The target is a TetR family transcription regulator from Bacillaceae: MPKQTFFNLNDDKKNKLVEAAREEFSRVSLYEASIANILKRAEIPRGSFYQYFRDKEDAFFYLLNEHAEERHKNFIENLKAFNGDLFQAMTEVYKTVFQFSRENGNSNFIRNVLMNMNYKIEHAFTKNLTKQNIEHRFHDIYQLVDMEALHVSNEKEFYHLMQILIAVTFHNLVHCVSNEFSETESLDKYISELSLLKKGLVK

The starting binder is a 116-residue nanobody: EVQLVESGGGLVQPGRSLTLSCAASGFIFRKFTMGWYRQAPGKQRELVAAISNDGSYIADSVKGRFTISRDNAKNSIYLQMNSLRPEDTALYYCAAYDSLTLYQYWGQGTQVTVSS

The two are predicted to dock like this:
Amino acid sequence: MPKQTFFNLNDDKKNKLVEAAREEFSRVSLYEASIANILKRAEIPRGSFYQYFRDKEDAFFYLLNEHAEERHKNFIENLKAFNGDLFQAMTEVYKTVFQFSRENGNSNFIRNVLMNMNYKIEHAFTKNLTKQNIEHRFHDIYQLVDMEALHVSNEKEFYHLMQILIAVTFHNLVHCVSNEFSETESLDKYISELSLLKKGLVK
Amino acid sequence: EVQLVESGGGLVQPGRSLTLSCAASGFIFRKFTMGWYRQAPGKQRELVAAISNDGSYIADSVKGRFTISRDNAKNSIYLQMNSLRPEDTALYYCAAYDSLTLYQYWGQGTQVTVSS
Repeated sequence: MPKQTFFNLNDDKKNKLVEAAREEFSRVSLYEASIANILKRAEIPRGSFYQYFRDKEDAFFYLLNEHAEERHKNFIENLKAFNGDLFQAMTEVYKTVFQFSRENGNSNFIRNVLMNMNYKIEHAFTKNLTKQNIEHRFHDIYQLVDMEALHVSNEKEFYHLMQILIAVTFHNLVHCVSNEFSETESLDKYISELSLLKKGLVK
Repeated sequence: EVQLVESGGGLVQPGRSLTLSCAASGFIFRKFTMGWYRQAPGKQRELVAAISNDGSYIADSVKGRFTISRDNAKNSIYLQMNSLRPEDTALYYCAAYDSLTLYQYWGQGTQVTVSS
């Protein structure tokens, strides 16, 4: 979590710092990223980074969580559009994230995250999510999904279903972006896998 | 074979109305979610409206101006576009979404151009 001083920044300074960090994390992996480059791009004093972030990982996961919030909003909109059909909504979010990974050529934060994904980054991201963020997102989804259409007996089983869908979605994004699949190839692969899950999980 | 054929596009002046139609064949129409997407030059394709037997959805960007309807007897959906603006200029696509396989079928698109 960024420090309170980050949230107290005026919008102009906050946006400069966030954009400088985004540019550095778009250039290289998290572990190769340079705090010095971020400071130089943001035009702020050398010691100021640590006033806002505990370390570069804190800044990286702040940016990643901002994208996760936007994807959550998009997922909720898709659930409404498809009358609570979880699998159709997941497919639309998959398309959206894949398309974002292809924007602006080589200078793309999401593409760079997916291209450099490994177990350590995935594990660290999971640990940086707050329980409140996870529970809030789950509650929103649970309110909109057609639960009576699913082969789940209770809220715990639904959590496991969501974990399975997230895992399949994440694996496909990483695999297909890293192997330079076309949008059509990537989507065809994803919906083939997701439709098999749907056959087993929908009454 | 699934086929989706859009019609009703054209050049119109701002403030005017258009009705887009999409005729569908090759599937059990009432079981599919149907939708309208649009793609403006240089922009990503975006969902405009969707409709199933259970309800309809209109994107916030066009809410209050566009409506979607379906006629199961004619295997068709319609997009009524009122109070058209230059920013509504785009290629409009009909889409059919198979909820069992998660496959999406697309029409060829119909151009809507809003300019004076």

Residues are numbered sequentially along each chain, not by an antibody scheme. All structures and effects described here are computed, and no binding has been measured.

The site is mostly helical. The target offers nonpolar side chains, including Phe82, Phe87, Ile191 and Leu194, alongside polar Gln88 and charged Glu77, Glu92, Lys95 and Lys198. The starting binder engages it with CDR3, while CDR1 and CDR2 meet the target's Lys80 to Asn83.

Following Tyr57Phe, Tyr97Asp and Ser99Gly, the binder is predicted to bind far less tightly than the start. Originally, its Tyr57 rests against target Lys80 and Ala81, its Tyr97 against target Phe82, Gln88 and Thr91, and its Ser99 backbone hydrogen-bonds to target Lys198. The mutant cannot be placed reliably. A charge beside the Phe82 ring may be costly, but the replacements cannot be judged separately.

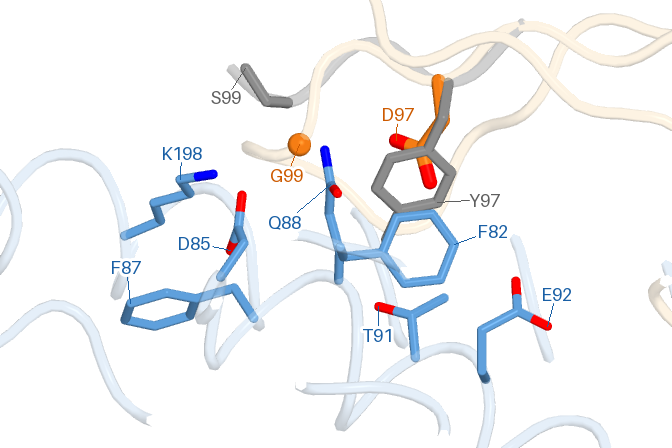
Tyr97Asp and Ser99Gly are overlaid on the starting pose near target Phe82, Gln88 and Lys198, with old side chains gray, new ones orange and target residues blue. Throughout, dashed lines are the polar contacts of just the one model drawn; the text goes by what most predictions agree on, which may be fewer bonds.

For Leu102Phe in CDR3, the computed result is much weaker binding. The leucine nestles among target Phe87, Gln88, Ile191, Leu194 and Ser195, whereas phenylalanine yields no dependable complex. This largely nonpolar niche may be the wrong shape for a rigid ring.

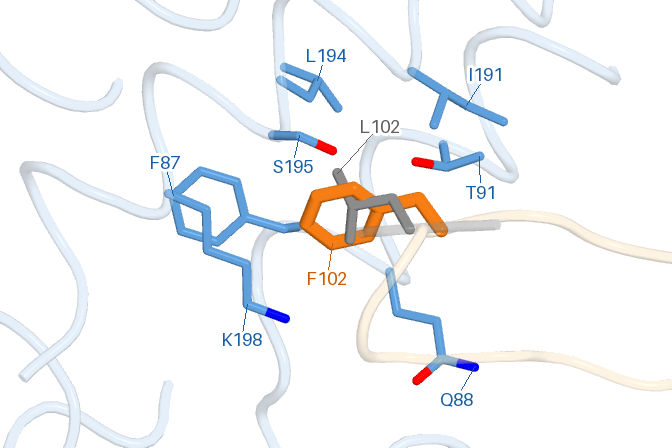
Leu102Phe is shown with target Phe87, Ile191 and Leu194.

In silico, the Tyr97Thr mutant's affinity improves over the start, making it the running best. Threonine keeps this CDR3 position against target Phe82 and Gln88 but gives up the packing and hydrogen bond with target Thr91. That bond thus appears dispensable, perhaps because it does not repay the cost of stripping water from the tyrosine hydroxyl.

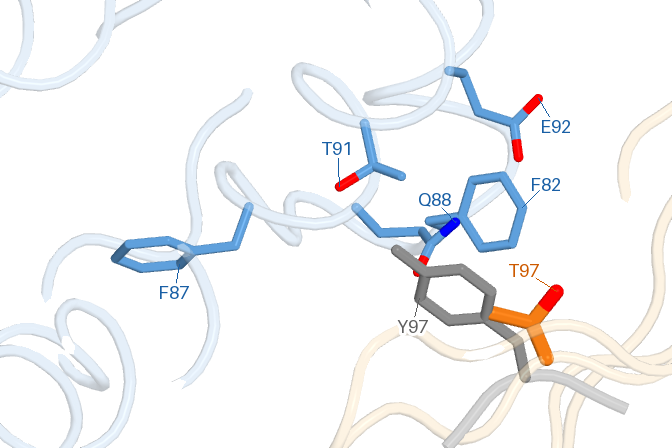
Tyr97Thr is shown with target Phe82, Gln88 and Thr91.

Swapping in Gln104Ser is expected to leave a much weaker binder. In CDR3, Gln104 hydrogen-bonds to both Glu92 and Lys95 of the target. The shorter serine reaches only Lys95, and the binder's framework Tyr37 also loses its bond to Glu92. Depriving that carboxylate of both partners plausibly hurts in this background.

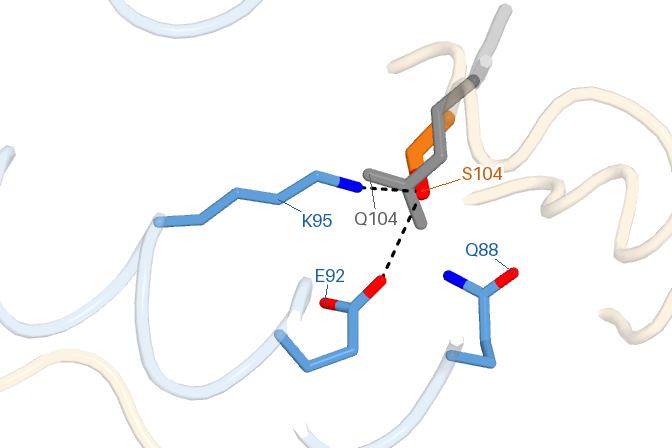
Gln104Ser is shown with target Glu92 and Lys95.

The mutant combining Asp54Gly, Thr101Val and Leu102Ala, set against the running best, is a far weaker predicted binder. Before replacement, binder Asp54 touches target Asn83, Thr101 grazes target Ile191 and Ser195, and Leu102 fills its niche. No trustworthy binding mode emerges afterwards. Alanine may leave a cavity, although the other replacements could contribute.

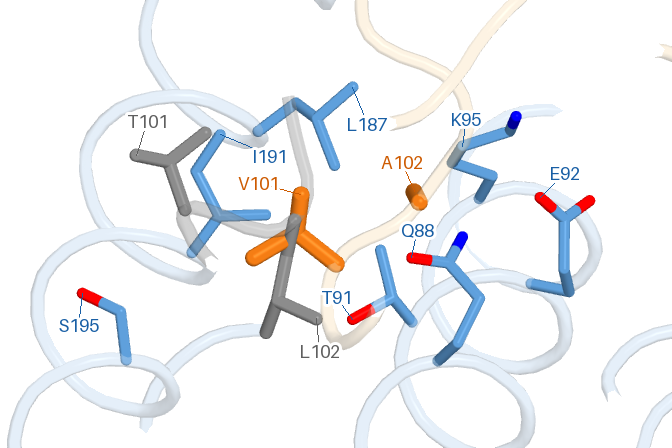
Leu102Ala and Thr101Val are overlaid on the earlier pose near target Gln88, Ile191 and Ser195.

Following Gln104Glu, the binder is predicted to bind about as tightly as the running best, which keeps its glutamine. The hydrogen bonds to target Glu92 and Lys95 give way to packing and a salt bridge with Lys95, but the new negative charge also lies near Glu92. Attraction and repulsion may roughly cancel.

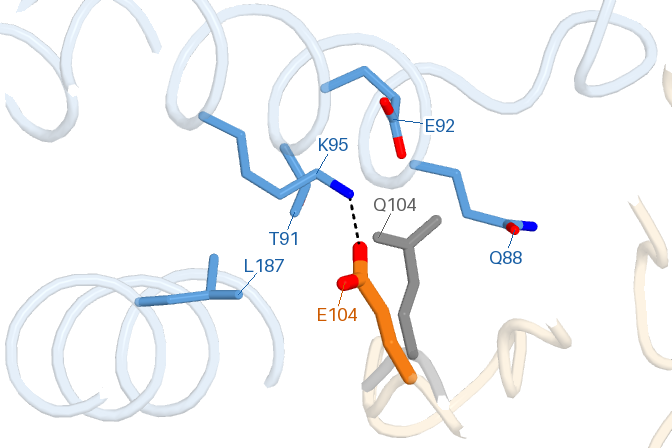
Gln104Glu is shown with target Gln88, Glu92 and Lys95.

Computation gives tighter binding for Leu100Asp, which joins Tyr97Thr in the running best. Both side chains at this CDR3 position merely brush target Ser195, although binder Leu102 regains contact with that serine. The direct contacts do not explain the gain; aspartate may simply suit an exposed position better.

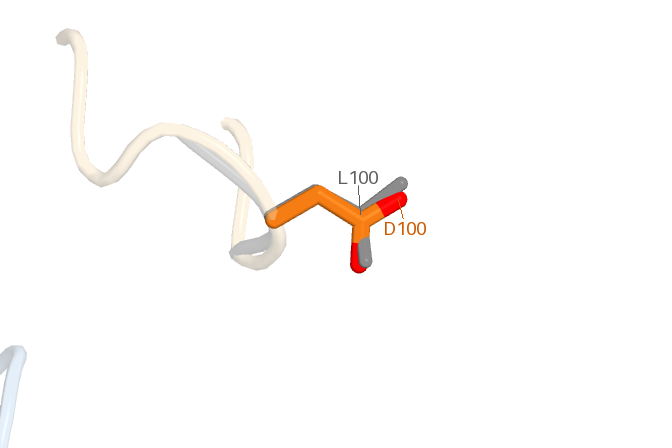
Leu100Asp is shown with no target residue close enough to draw.

In silico, affinity declines sharply when Thr97His, Tyr103Lys and Gln104Ser are combined. In the running best, these positions respectively touch target Gln88, lean on target Ile191 and bridge target Glu92 and Lys95. The mutant's placement is uncertain. Lysine is probably a poor partner for isoleucine, and the serine is already unfavorable alone, but the loss cannot be apportioned.

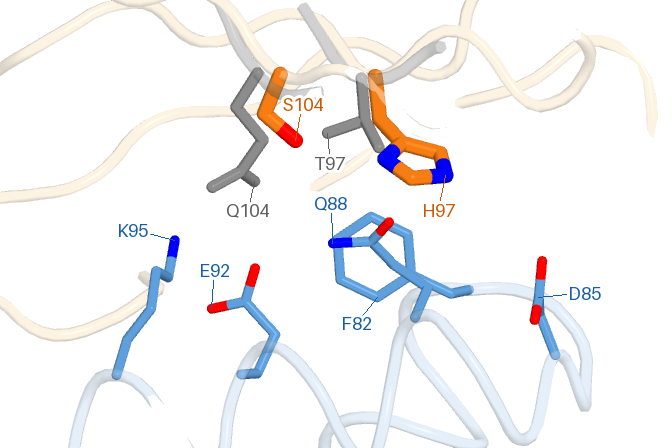
Thr97His and Gln104Ser are overlaid on the earlier pose near target Gln88, Glu92 and Lys95.

Swapping in Leu102Val is expected to weaken binding greatly. Leucine spans target Phe87, Gln88, Ile191, Leu194 and Ser195, while the valine mutant has no well-defined position on the target. Valine is shorter and branches nearer the backbone. Taken with the phenylalanine result, this suggests that nonpolar character is insufficient without leucine's reach and shape.

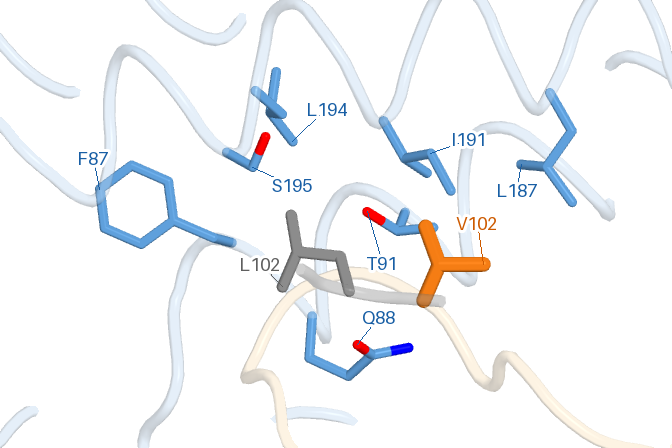
Leu102Val is overlaid on the earlier pose near target Phe87, Ile191 and Leu194.

The Gln104Glu mutant, set against a running best that now carries Asp100, is a weaker predicted binder. Glutamate again trades the neutral hydrogen bonds for a salt bridge to target Lys95 and a like charge beside target Glu92. Binder Thr33 gains a hydrogen bond to target Gln88. These contacts leave unclear why the replacement fares worse here.

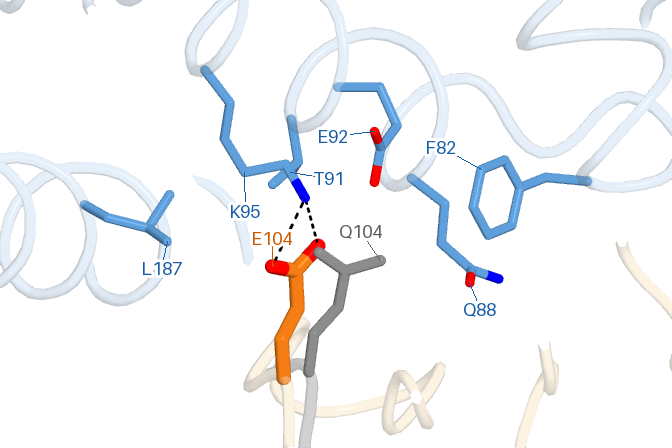
Gln104Glu is shown with target Thr91, Glu92 and Lys95.

Following Thr33Leu, Asp54Asn and Tyr103Lys, the binder is predicted to hold the target far less tightly. The original residues meet target Phe82, Asn83 and Ile191, respectively, and the new contacts cannot be modelled with confidence. Tyr103Lys recurs in a large loss, which suggests that the ring matters without isolating its role.

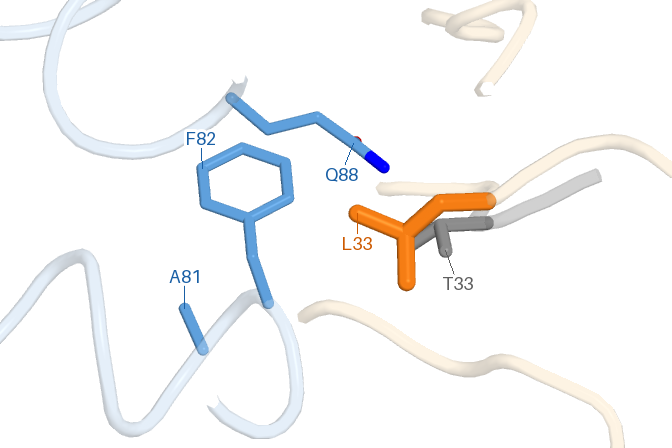
Thr33Leu is shown with target Ala81, Phe82 and Gln88.

For Thr101Val, computed binding is much weaker. Exchanging a hydroxyl for a methyl preserves the glancing contact with target Ile191 and Ser195. Elsewhere, binder Asp54 leaves target Asn83, binder Tyr57 loses a hydrogen bond to target Glu77, and binder Leu102 leaves Ser195. The hydroxyl may help set the conformation of CDR3 and hence the binder's seating.

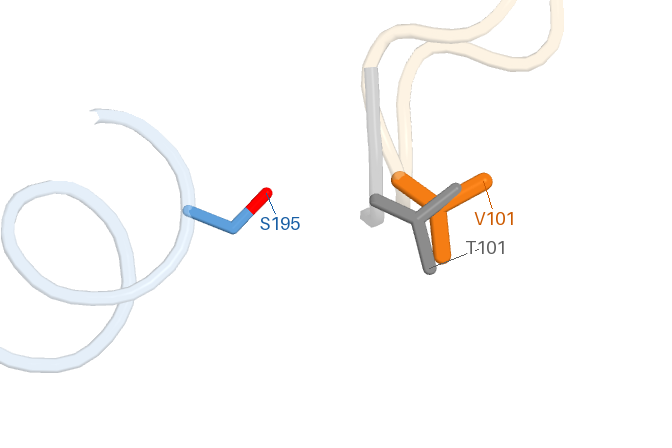
Thr101Val is shown with target Ser195.

In silico, the affinity of the mutant with Asp54Lys, Thr97Tyr and Leu102Phe falls far below that of the running best. The replaced residues contact target Asn83, Gln88 and the niche around Phe87, and no reliable complex remains. The decline is consistent with the single replacements, which favor threonine over tyrosine at 97 and leucine over phenylalanine at 102; the lysine's share is unknown.

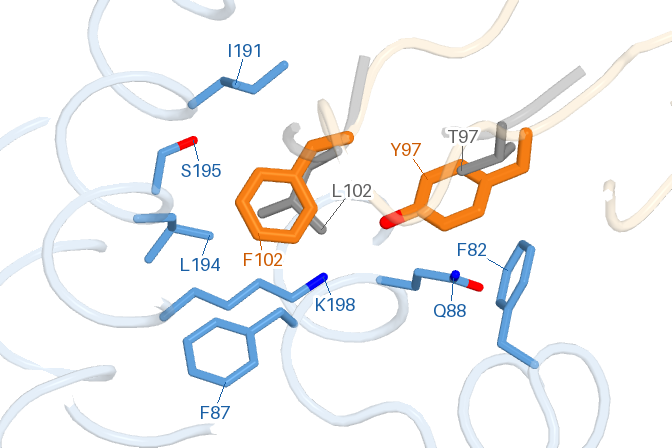
Leu102Phe and Thr97Tyr are shown with target Phe82, Phe87 and Ile191.

Swapping in Ser56Gly, Thr97Phe and Gln104Ser is expected to leave a stronger binder, and all three enter the running best. Position 56 in CDR2 has no persistent target contact either way. Where Thr97 touches only target Gln88, Phe97 also lies against target Phe82 and Glu92. Binder Ser104 bonds only to target Lys95, and binder Tyr37 again releases Glu92.

Elsewhere, binder Leu47 and Tyr57 settle against target Glu77, binder Ala50 meets target Ala81, and binder Asp60 no longer sits near the like charge of Glu77, while binder Asp54 leaves target Asn83. The new packing may offset the serine's lost bond, but no replacement can be credited alone.

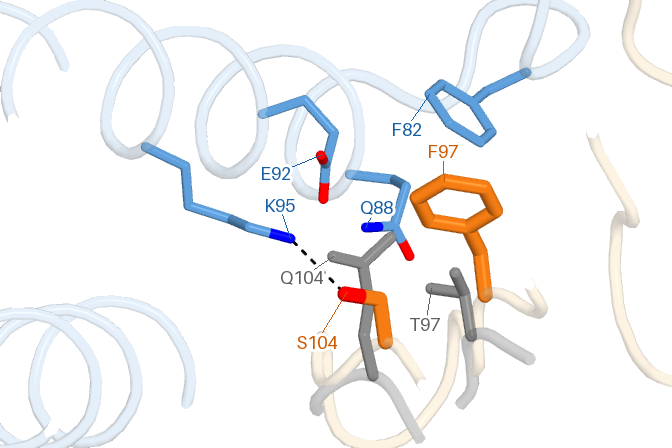
Thr97Phe and Gln104Ser are shown with target Phe82, Gln88, Glu92 and Lys95.

The Ala50Ile mutant, set against the running best, is predicted to be a roughly equivalent binder and is not retained. In CDR2, alanine touches target Ala81, and isoleucine extends to target Phe82 as well. Binder Leu102 meanwhile loses a contact with target Lys198, which may balance the added packing.

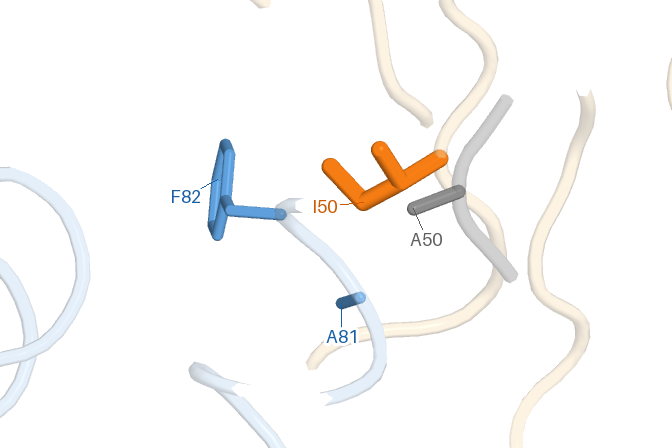
Ala50Ile is shown with target Ala81 and Phe82.

The best design overall carries Ser56Gly, Tyr97Phe, Leu100Asp and Gln104Ser relative to the start. Its interface is modelled confidently, and its predicted binding is far stronger than the start's.

Its sequence is: EVQLVESGGGLVQPGRSLTLSCAASGFIFRKFTMGWYRQAPGKQRELVAAISNDGGYIADSVKGRFTISRDNAKNSIYLQMNSLRPEDTALYYCAAFDSDTLYSYWGQGTQVTVSS

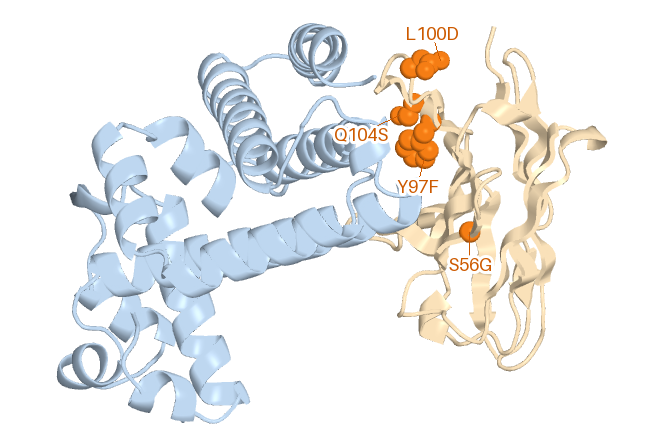
The final complex shows the target in pale blue and the binder in pale orange, with side chains that differ from the start as orange spheres.

Against this target, the predictions favor an interface centered on CDR3, with leucine at binder position 102 among target Phe87, Ile191 and Leu194. Position 97 suits an uncharged side chain facing target Phe82 and Gln88: threonine, or phenylalanine in the company of Gly56 and Ser104. Position 104 suits a neutral hydrogen-bonding partner for target Lys95, either glutamine or, in that same combination, serine. At the edge of the interface, polar Asp100 and Thr101 are preferred to the nonpolar alternatives examined. Supporting contacts come from binder Tyr103 on target Ile191 and Asp188, binder Tyr57 on target Glu77, Lys80 and Ala81, and binder Thr33 on target Phe82.

The predictions disfavor enlarging or shortening Leu102, placing valine at 101 and introducing Ser104 alone. Glutamate at 104 and isoleucine at 50 bring no expected gain despite their added contacts. Aspartate or histidine at 97 and lysine at 103 warrant caution, although they appear only alongside other replacements.